# Shaping a nanobody interface against a KTSC domain protein

The target is a KTSC domain protein from Bacillota.

Target sequence: MSWIIASSTTVARFRYHLETQILEIEFKSGTVYRYFDVPSIVYKNFVNQVDSGGSAGQYFNAHIRGCFRYARV

Starting nanobody, numbered sequentially along the chain: DVQLVESGGGVVQPGGSLRLSCVASGYTSSISNMGWYRQAPGKEREKVAHIYPLDLTIYADSAKGRFTISRDESKNTVYLQMNSLRPEDTAAYYCRATDSGSPSDYWGQGTLVTVSS

Here is the predicted structure of the unmutated complex.
Amino acid sequence: MSWIIASSTTVARFRYHLETQILEIEFKSGTVYRYFDVPSIVYKNFVNQVDSGGSAGQYFNAHIRGCFRYARV
Amino acid sequence: DVQLVESGGGVVQPGGSLRLSCVASGYTSSISNMGWYRQAPGKEREKVAHIYPLDLTIYADSAKGRFTISRDESKNTVYLQMNSLRPEDTAAYYCRATDSGSPSDYWGQGTLVTVSS
Repeated sequence: MSWIIASSTTVARFRYHLETQILEIEFKSGTVYRYFDVPSIVYKNFVNQVDSGGSAGQYFNAHIRGCFRYARV
Repeated sequence: DVQLVESGGGVVQPGGSLRLSCVASGYTSSISNMGWYRQAPGKEREKVAHIYPLDLTIYADSAKGRFTISRDESKNTVYLQMNSLRPEDTAAYYCRATDSGSPSDYWGQGTLVTVSS
């Protein structure tokens, strides 16, 4: 699955795996996290935020951080 | 380097249809953030349609209901089917892509669409 490049000071890119419901986020630091059990609507809204020129970091902090189990890759 | 080659532009009557194609080559990883933009004489370049992984499509208001973006991953090609064309759609149409391993945007040279009676 291809990565989506983000326009953000904190998030570099993200990708979503529909069959496993895993959202992967690479931060500008180079660190990658997997977020588990992420509904596809969260992915769609993340894409809409980035597509409209909104901050991926703001979306992450508002809707993903602290909301899903995760593991560092 | 990624190269994008657009085709399918031309002259068409109002109410007509055109199908634009954009073939991507020269990439070292998969292509992401693909889409179409247009620029009419004297106007700013504007988004027409974008396509993201899982075939998630996003359209500008001016394109909704008339234009359809799609892709053929096996051919590294993105299409724009334009129906019910109006004189206001007259513009140079540009393909844009981002290589998933690079922050750089790549643009095609454009294909001209002219809608006139």

Every structure and every effect on binding described here was computed, not measured in an experiment.

## CDR3 and the aromatic contact in CDR2

Step 1. After Ser100Asp in CDR3, the binder showed about the same predicted affinity as the incumbent, the best design so far, which was still the starting nanobody. Ser100 had hydrogen-bonded through its backbone to target Arg13. Aspartate instead lay against target Trp3 and bonded to its backbone, apparently an even trade. The mutation was not kept.

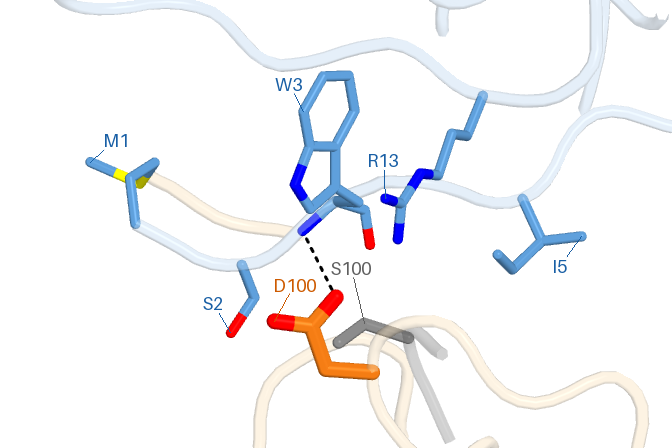
Ser100Asp near target Trp3, Ile5 and Arg13, with the old side chain in gray, the new one in orange and target residues in blue. These views use one predicted model apiece and draw its polar contacts as dashes; the discussion ignores those that don't recur across predictions.

Step 2. Swapping in Tyr52Met + Ser100Trp + Ser102Tyr left a far weaker predicted binder, with no reliable placement on the target. In CDR2, Tyr52 had packed against target Ile4, Val47 and Asp51 and hydrogen-bonded to Asp51, a bond methionine cannot replace. The bulky CDR3 additions might also have interfered, so the cause remained open.

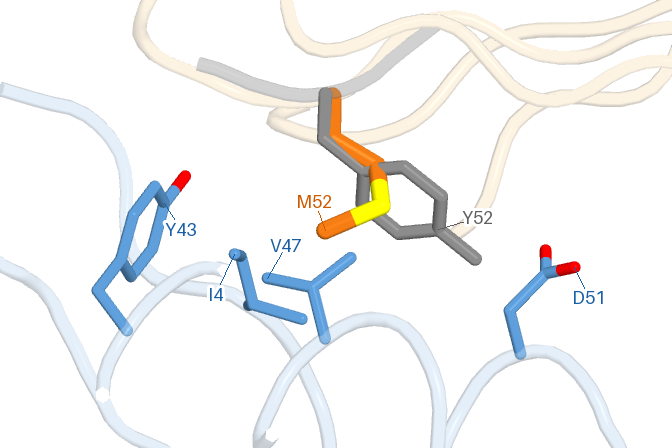
Tyr52Met, laid onto the earlier design's pose, near target Ile4, Tyr43, Val47 and Asp51.

Step 3. Given Leu56Thr + Thr98Ser + Ser100Met, the binder was expected to bind much as before, and the incumbent stayed. In CDR2, Thr56 kept leucine's contact with target Val47 but not with Lys44. In CDR3, Ser98 lost target Ile5, while Met100 gave up the Arg13 bond and settled against Trp3 and Ile5. A hydrogen bond from CDR1 Ser30 to target Ser2 also disappeared. The new hydrophobic packing may have offset these losses.

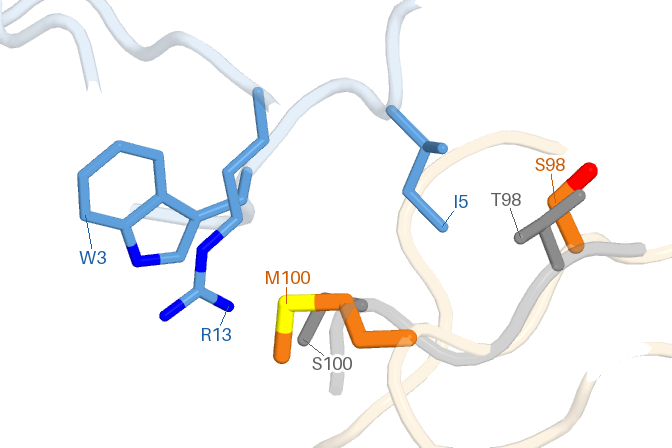
Ser100Met and Thr98Ser near target Trp3, Ile5 and Arg13.

Step 4. After Thr98Trp, predicted affinity fell far below the incumbent's. Threonine had rested against target Ile5, whereas tryptophan found no lasting contact, and binder Ser30 again lost its bond. Since serine had been tolerated here in combination, excess bulk was a likelier cause than the missing Ile5 contact alone.

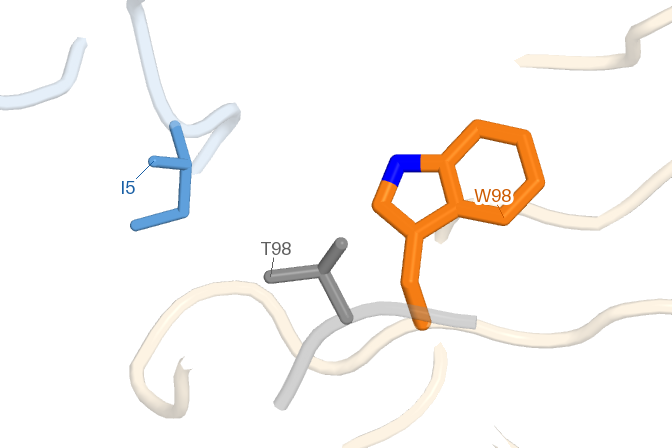
Thr98Trp near target Ile5.

Step 5. Swapping in Tyr52Trp alone made the binder much weaker in the prediction, with no dependable bound structure. Tryptophan is aromatic too, but it is wider and lacks the hydroxyl. The site formed by target Ile4, Val47 and Asp51 seemed to need tyrosine's particular shape and hydrogen bond.

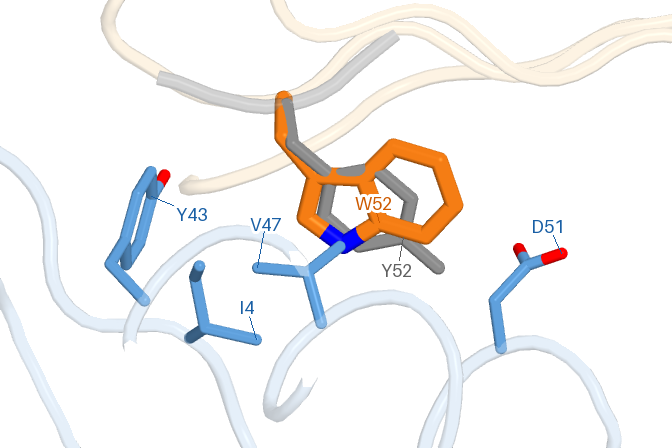
Tyr52Trp, laid onto the earlier design's pose, near target Ile4, Tyr43, Val47 and Asp51.

Step 6. With Tyr52Glu + Leu54Phe + Thr98Ala, the binder was predicted to bind far worse and could not be placed with confidence. Glutamate would bring a negative charge next to target Asp51. Phenylalanine enlarged a CDR2 side chain nestled among target Met1, Tyr16, Leu18 and Tyr43, and alanine shortened the one touching Ile5. Any of these could have contributed.

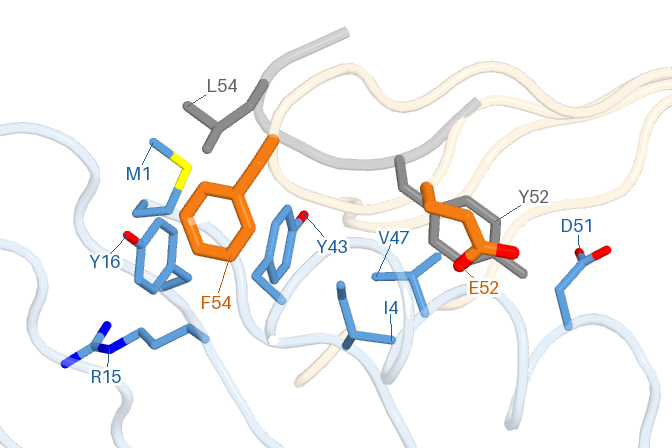
Tyr52Glu and Leu54Phe, laid onto the earlier design's pose, near target Met1, Ile4, Tyr16, Tyr43, Val47 and Asp51.

## The target's helical face and N-terminal loop

Step 7. After Leu56Tyr, the binder showed a predicted gain in affinity and became the incumbent. Leucine had packed against Lys44 and Val47 on the target's helix. Tyrosine kept both contacts and reached Asn48, adding packing and a hydrogen bond. This mixed surface plausibly suited a ring that could cover nonpolar atoms while offering a polar tip.

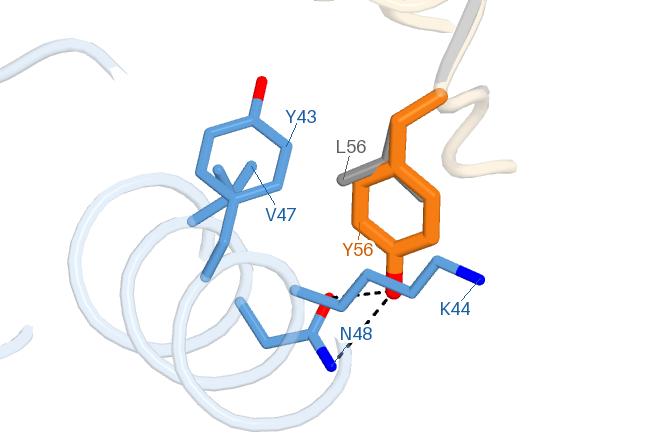
Leu56Tyr near target Tyr43, Lys44, Val47 and Asn48.

Step 8. Swapping in Pro53Trp gave a far weaker predicted binder with no trustworthy docking position. This CDR2 proline had packed against target Ile4 and hydrogen-bonded through its backbone to Tyr43. Tryptophan probably crowded the site and removed proline's restraint on the loop.

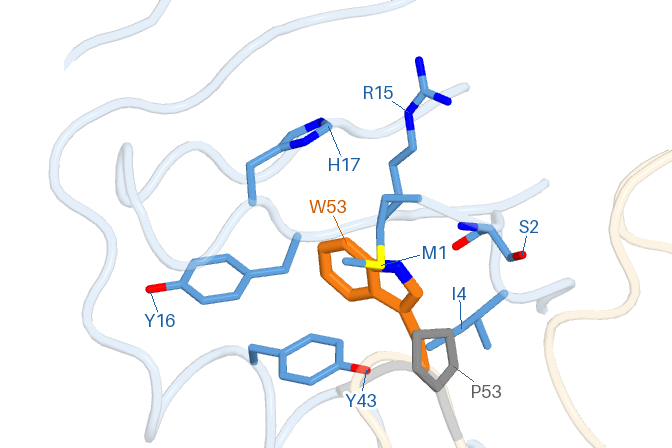
Pro53Trp, laid onto the earlier design's pose, near target Met1, Ser2, Ile4, Tyr16 and Tyr43.

Step 9. Given Ser32Ile in CDR1, the binder was expected to bind far worse. In the incumbent, serine only grazed Ser2, Trp3 and Ile4 of the target's N-terminal loop, although in the starting model it had bonded to the Trp3 backbone. Isoleucine made no stable contact, and the bond from binder Ser30 was lost. A branched, nonpolar side chain may have fitted poorly beside that backbone.

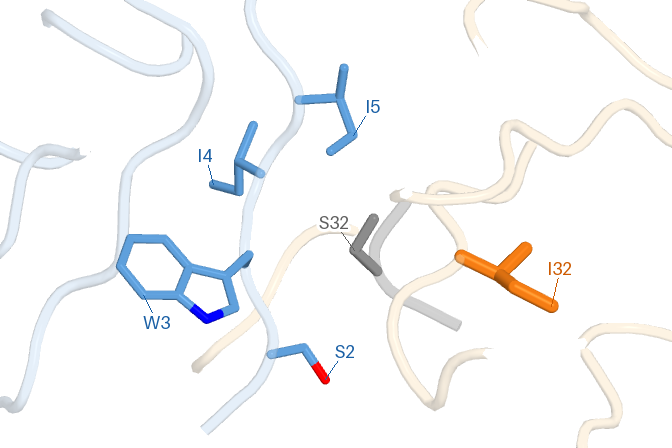
Ser32Ile near target Ser2, Trp3, Ile4 and Ile5.

Step 10. After Ser32Arg, predicted affinity again dropped far below the incumbent's, this time without a credible bound arrangement. Arginine can form hydrogen bonds but is much longer than serine. Together, the two replacements suggested that the target's loop left room only for something small.

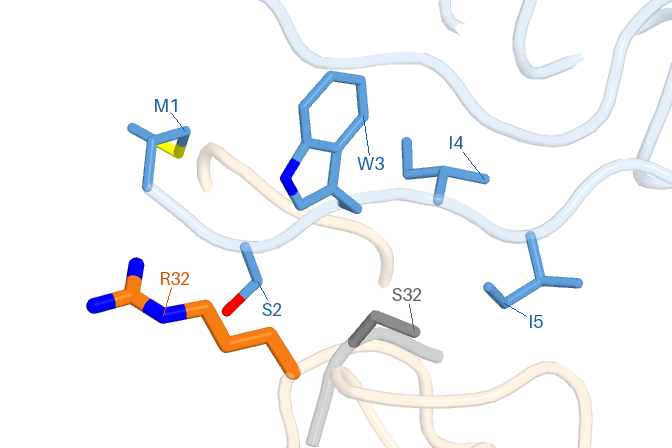
Ser32Arg, laid onto the earlier design's pose, near target Met1 through Ile5.

Step 11. Swapping in His50Tyr left the binder weaker in the prediction. The CDR2 histidine had hydrogen-bonded to target Asp51, which tyrosine merely brushed. Framework Lys47, already Asp51's salt-bridge partner in the starting design, gained a bond to its backbone but apparently could not compensate. The smaller histidine ring probably placed its donor better.

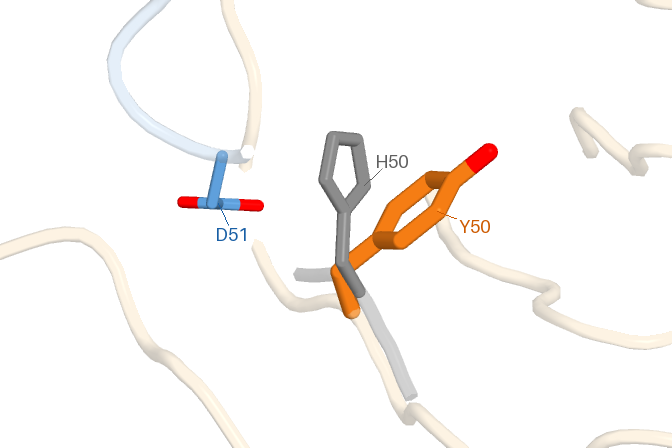
His50Tyr near target Asp51.

Step 12. With Pro53Thr, the binder was predicted to bind far worse. Threonine kept the backbone bond to target Tyr43 and even added another hydrogen bond to it, but packed against Met1 instead of Ile4. As with tryptophan, the loss may have reflected proline's fit against Ile4 or its shaping of the loop.

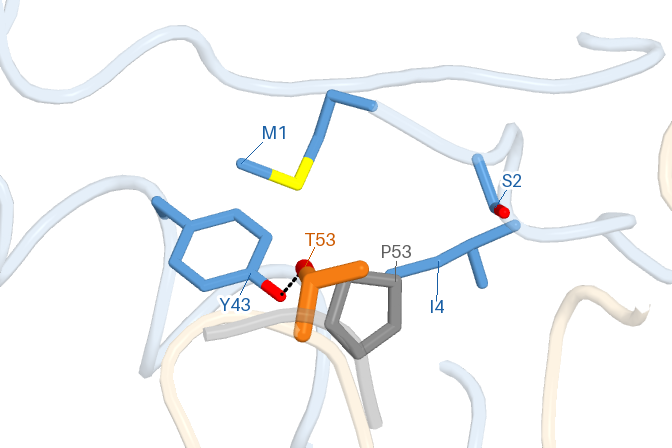
Pro53Thr near target Met1, Ser2, Ile4 and Tyr43.

## The CDR2 pocket and its surroundings

Step 13. After Leu54Pro + Tyr56Leu + Ser104Glu, the binder showed a large predicted loss in affinity. Pro54 only skimmed target Leu18 and Tyr43, leaving Met1 and Tyr16 untouched, and Leu56 gave up the Asn48 contacts. CDR3 position 104 stayed clear of the target, while binder Ser30 lost its bond. The reversal at 56 undid an earlier gain, and the underfilled pocket at 54 probably added to the cost.

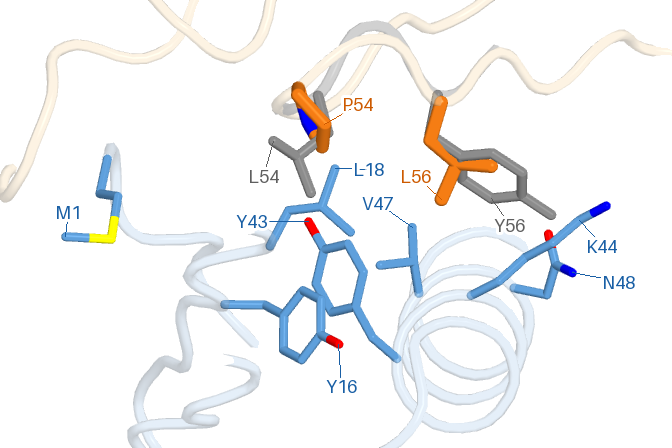
Tyr56Leu and Leu54Pro near target Met1, Tyr16, Leu18, Tyr43, Lys44, Val47 and Asn48.

Step 14. Swapping in Ile58Pro produced a far weaker predicted binder. At this end of CDR2, isoleucine had packed against target Asn48 and Asp51, and proline retained only Asp51. Binder Asn33 gained a bond to the target's Ile5 backbone. So modest a contact change hardly explained the drop; proline may have strained the binder's backbone.

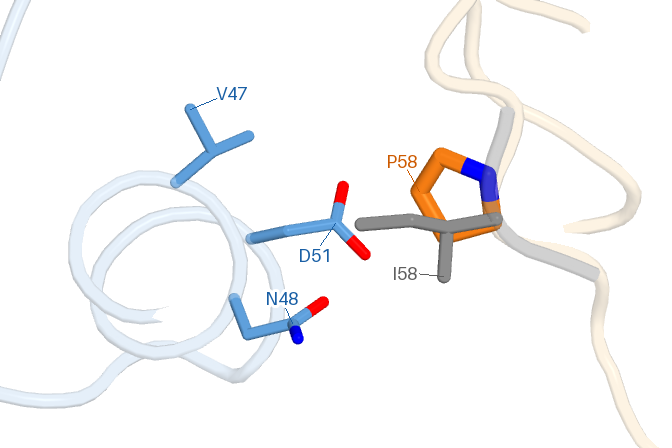
Ile58Pro near target Val47, Asn48 and Asp51.

Step 15. Given Ser30Lys, the binder was expected to bind no differently, and the incumbent remained. Lysine lost the hydrogen bond to target Ser2 and made no lasting contact, while binder Ile58 slipped away from target Asn48. Both interactions therefore looked dispensable, making the Ser30 bond an unlikely explanation for earlier losses.

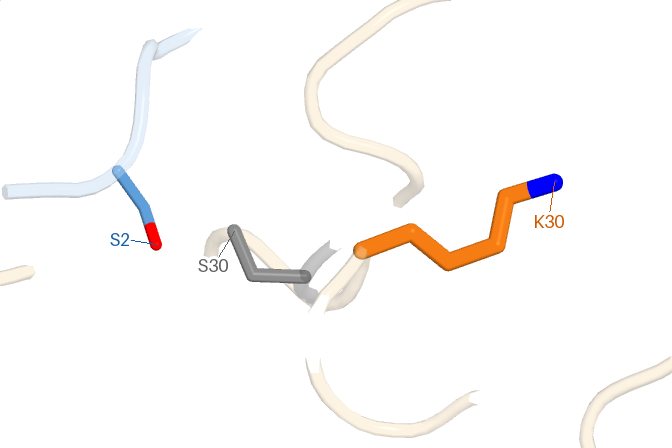
Ser30Lys near target Ser2.

Step 16. After Asn33Tyr + Leu54Phe + Tyr56His, predicted affinity was far lower than the incumbent's. Neither residue at CDR1 position 33 held a steady contact. Phe54 touched the same target residues as leucine. His56 kept the packing against target Lys44 and Val47 and the bond to Asn48, and added a bond to the Lys44 backbone. Binder Ser100 picked up target Ser2 as Ser30 released it. These contacts did not account for the loss.

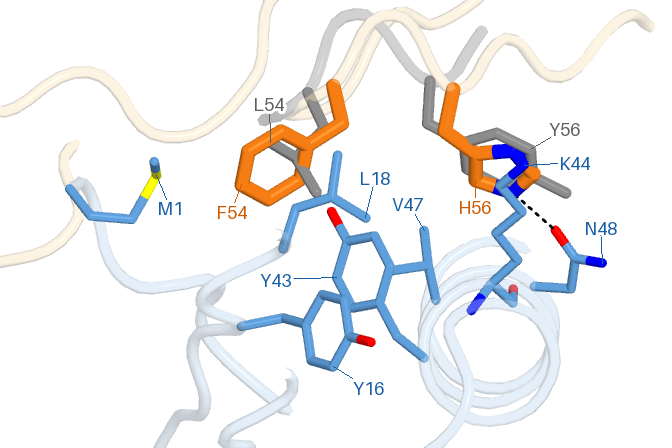
Leu54Phe and Tyr56His near target Met1, Tyr16, Leu18, Tyr43, Lys44, Val47 and Asn48.

Step 17. Swapping in Leu54Phe alone also left a far weaker predicted binder. The ring kept all of leucine's partners and added target His17. Binder Asn33 gained its bond to target Ile5, and Ile58 lost target Asn48. The pocket seemingly preferred leucine's shape, however many neighbors a ring could touch. This mutation could have sufficed for the losses in steps 6 and 16.

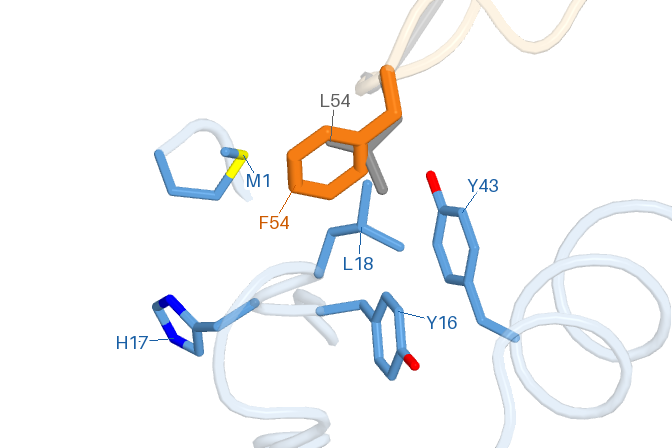
Leu54Phe near target Met1, Tyr16, His17, Leu18 and Tyr43.

## CDR3 and target Arg13

Step 18. With Asp99Ser + Ser100Asp + Asp105Glu, the binder was predicted to bind better and became the incumbent. Asp100 formed a salt bridge with target Arg13, replacing serine's backbone bond and Trp3 packing. Position 99 still only grazed target Ile5, and 105 stayed out of contact. Binder Ser30 and Ile58 lost their contacts with target Ser2 and Asn48, respectively. Shifting the negative charge from 99 to 100 may have helped, but Ser100Asp alone had been neutral in step 1, so no single mutation could take the credit.

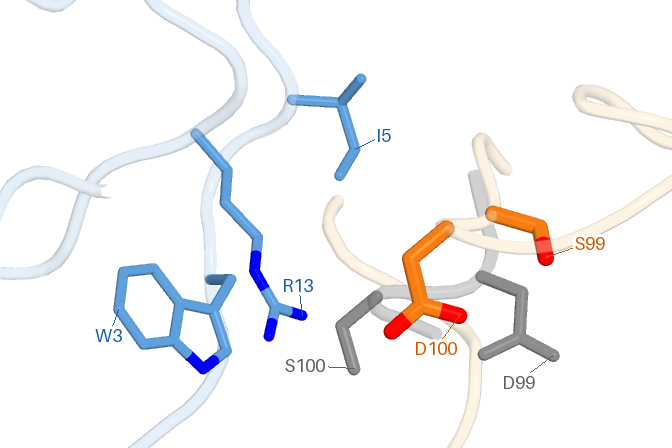
Ser100Asp and Asp99Ser near target Trp3, Ile5 and Arg13.

Step 19. After Gly101Asp, the binder showed a further predicted gain in affinity and replaced the incumbent. Glycine had made no stable contact, and aspartate only lightly touched target Ile5 and Arg13. Its neighbor Asp100, however, gained packing against target Ser2 and Trp3 and a backbone bond to Arg13. Replacing flexible glycine may have settled the loop, and extra negative charge would complement the arginine.

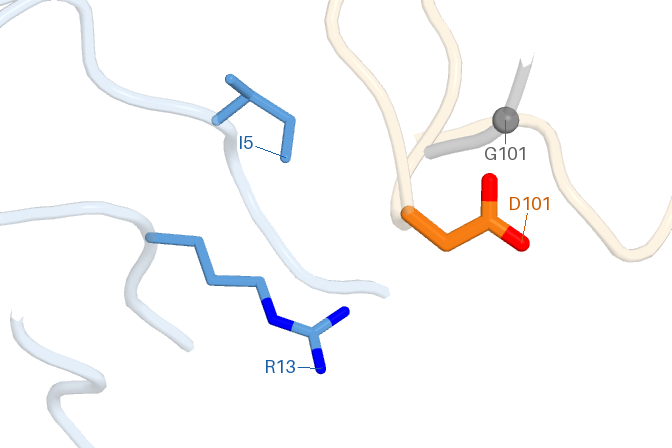
Gly101Asp near target Ile5 and Arg13, with the old binder laid onto the new pose.

## What the target asks of a binder

The best design carried Leu56Tyr + Asp99Ser + Ser100Asp + Gly101Asp + Asp105Glu. It was predicted to bind far better than the starting nanobody, with a confidently modelled interface.

Final sequence: DVQLVESGGGVVQPGGSLRLSCVASGYTSSISNMGWYRQAPGKEREKVAHIYPLDYTIYADSAKGRFTISRDESKNTVYLQMNSLRPEDTAAYYCRATSDDSPSEYWGQGTLVTVSS

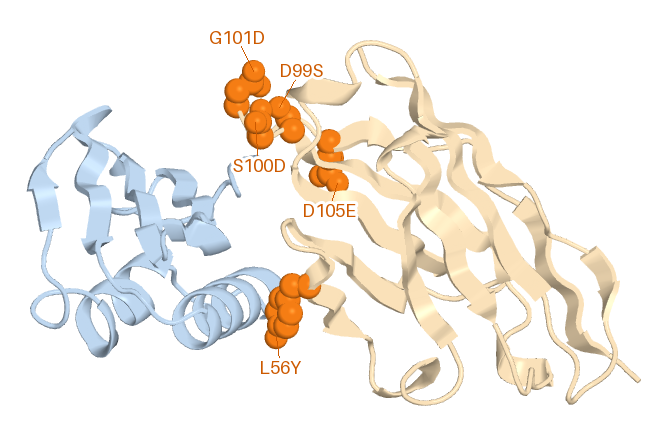
The whole final complex, with the target in pale blue, the binder in pale orange and side chains that differ from the start as orange spheres.

The predictions favored a closely fitted CDR2: Tyr52 against target Ile4, Val47 and Asp51, Pro53 against Ile4, and Leu54 among Met1, Tyr16, Leu18 and Tyr43. Binder His50, Tyr52 and Lys47 supplied polar partners for target Asp51, with Ile58 packing alongside. Position 56 rewarded a tyrosine that spanned the target's helix from Lys44 to Asn48.

Beside the target's N-terminal loop, the models preferred a small serine at binder position 32, bonded to the Trp3 backbone, while position 30 tolerated change. Near target Arg13, they favored a CDR3 with aspartates at 100 and 101, in the company of Ser99 and Glu105.

The predictions disfavored larger side chains at binder positions 32, 50, 52, 53, 54 and 98, removal of the proline at 53, and a new proline at 58. Added contacts did not make up for replacing a residue that already appeared to fit.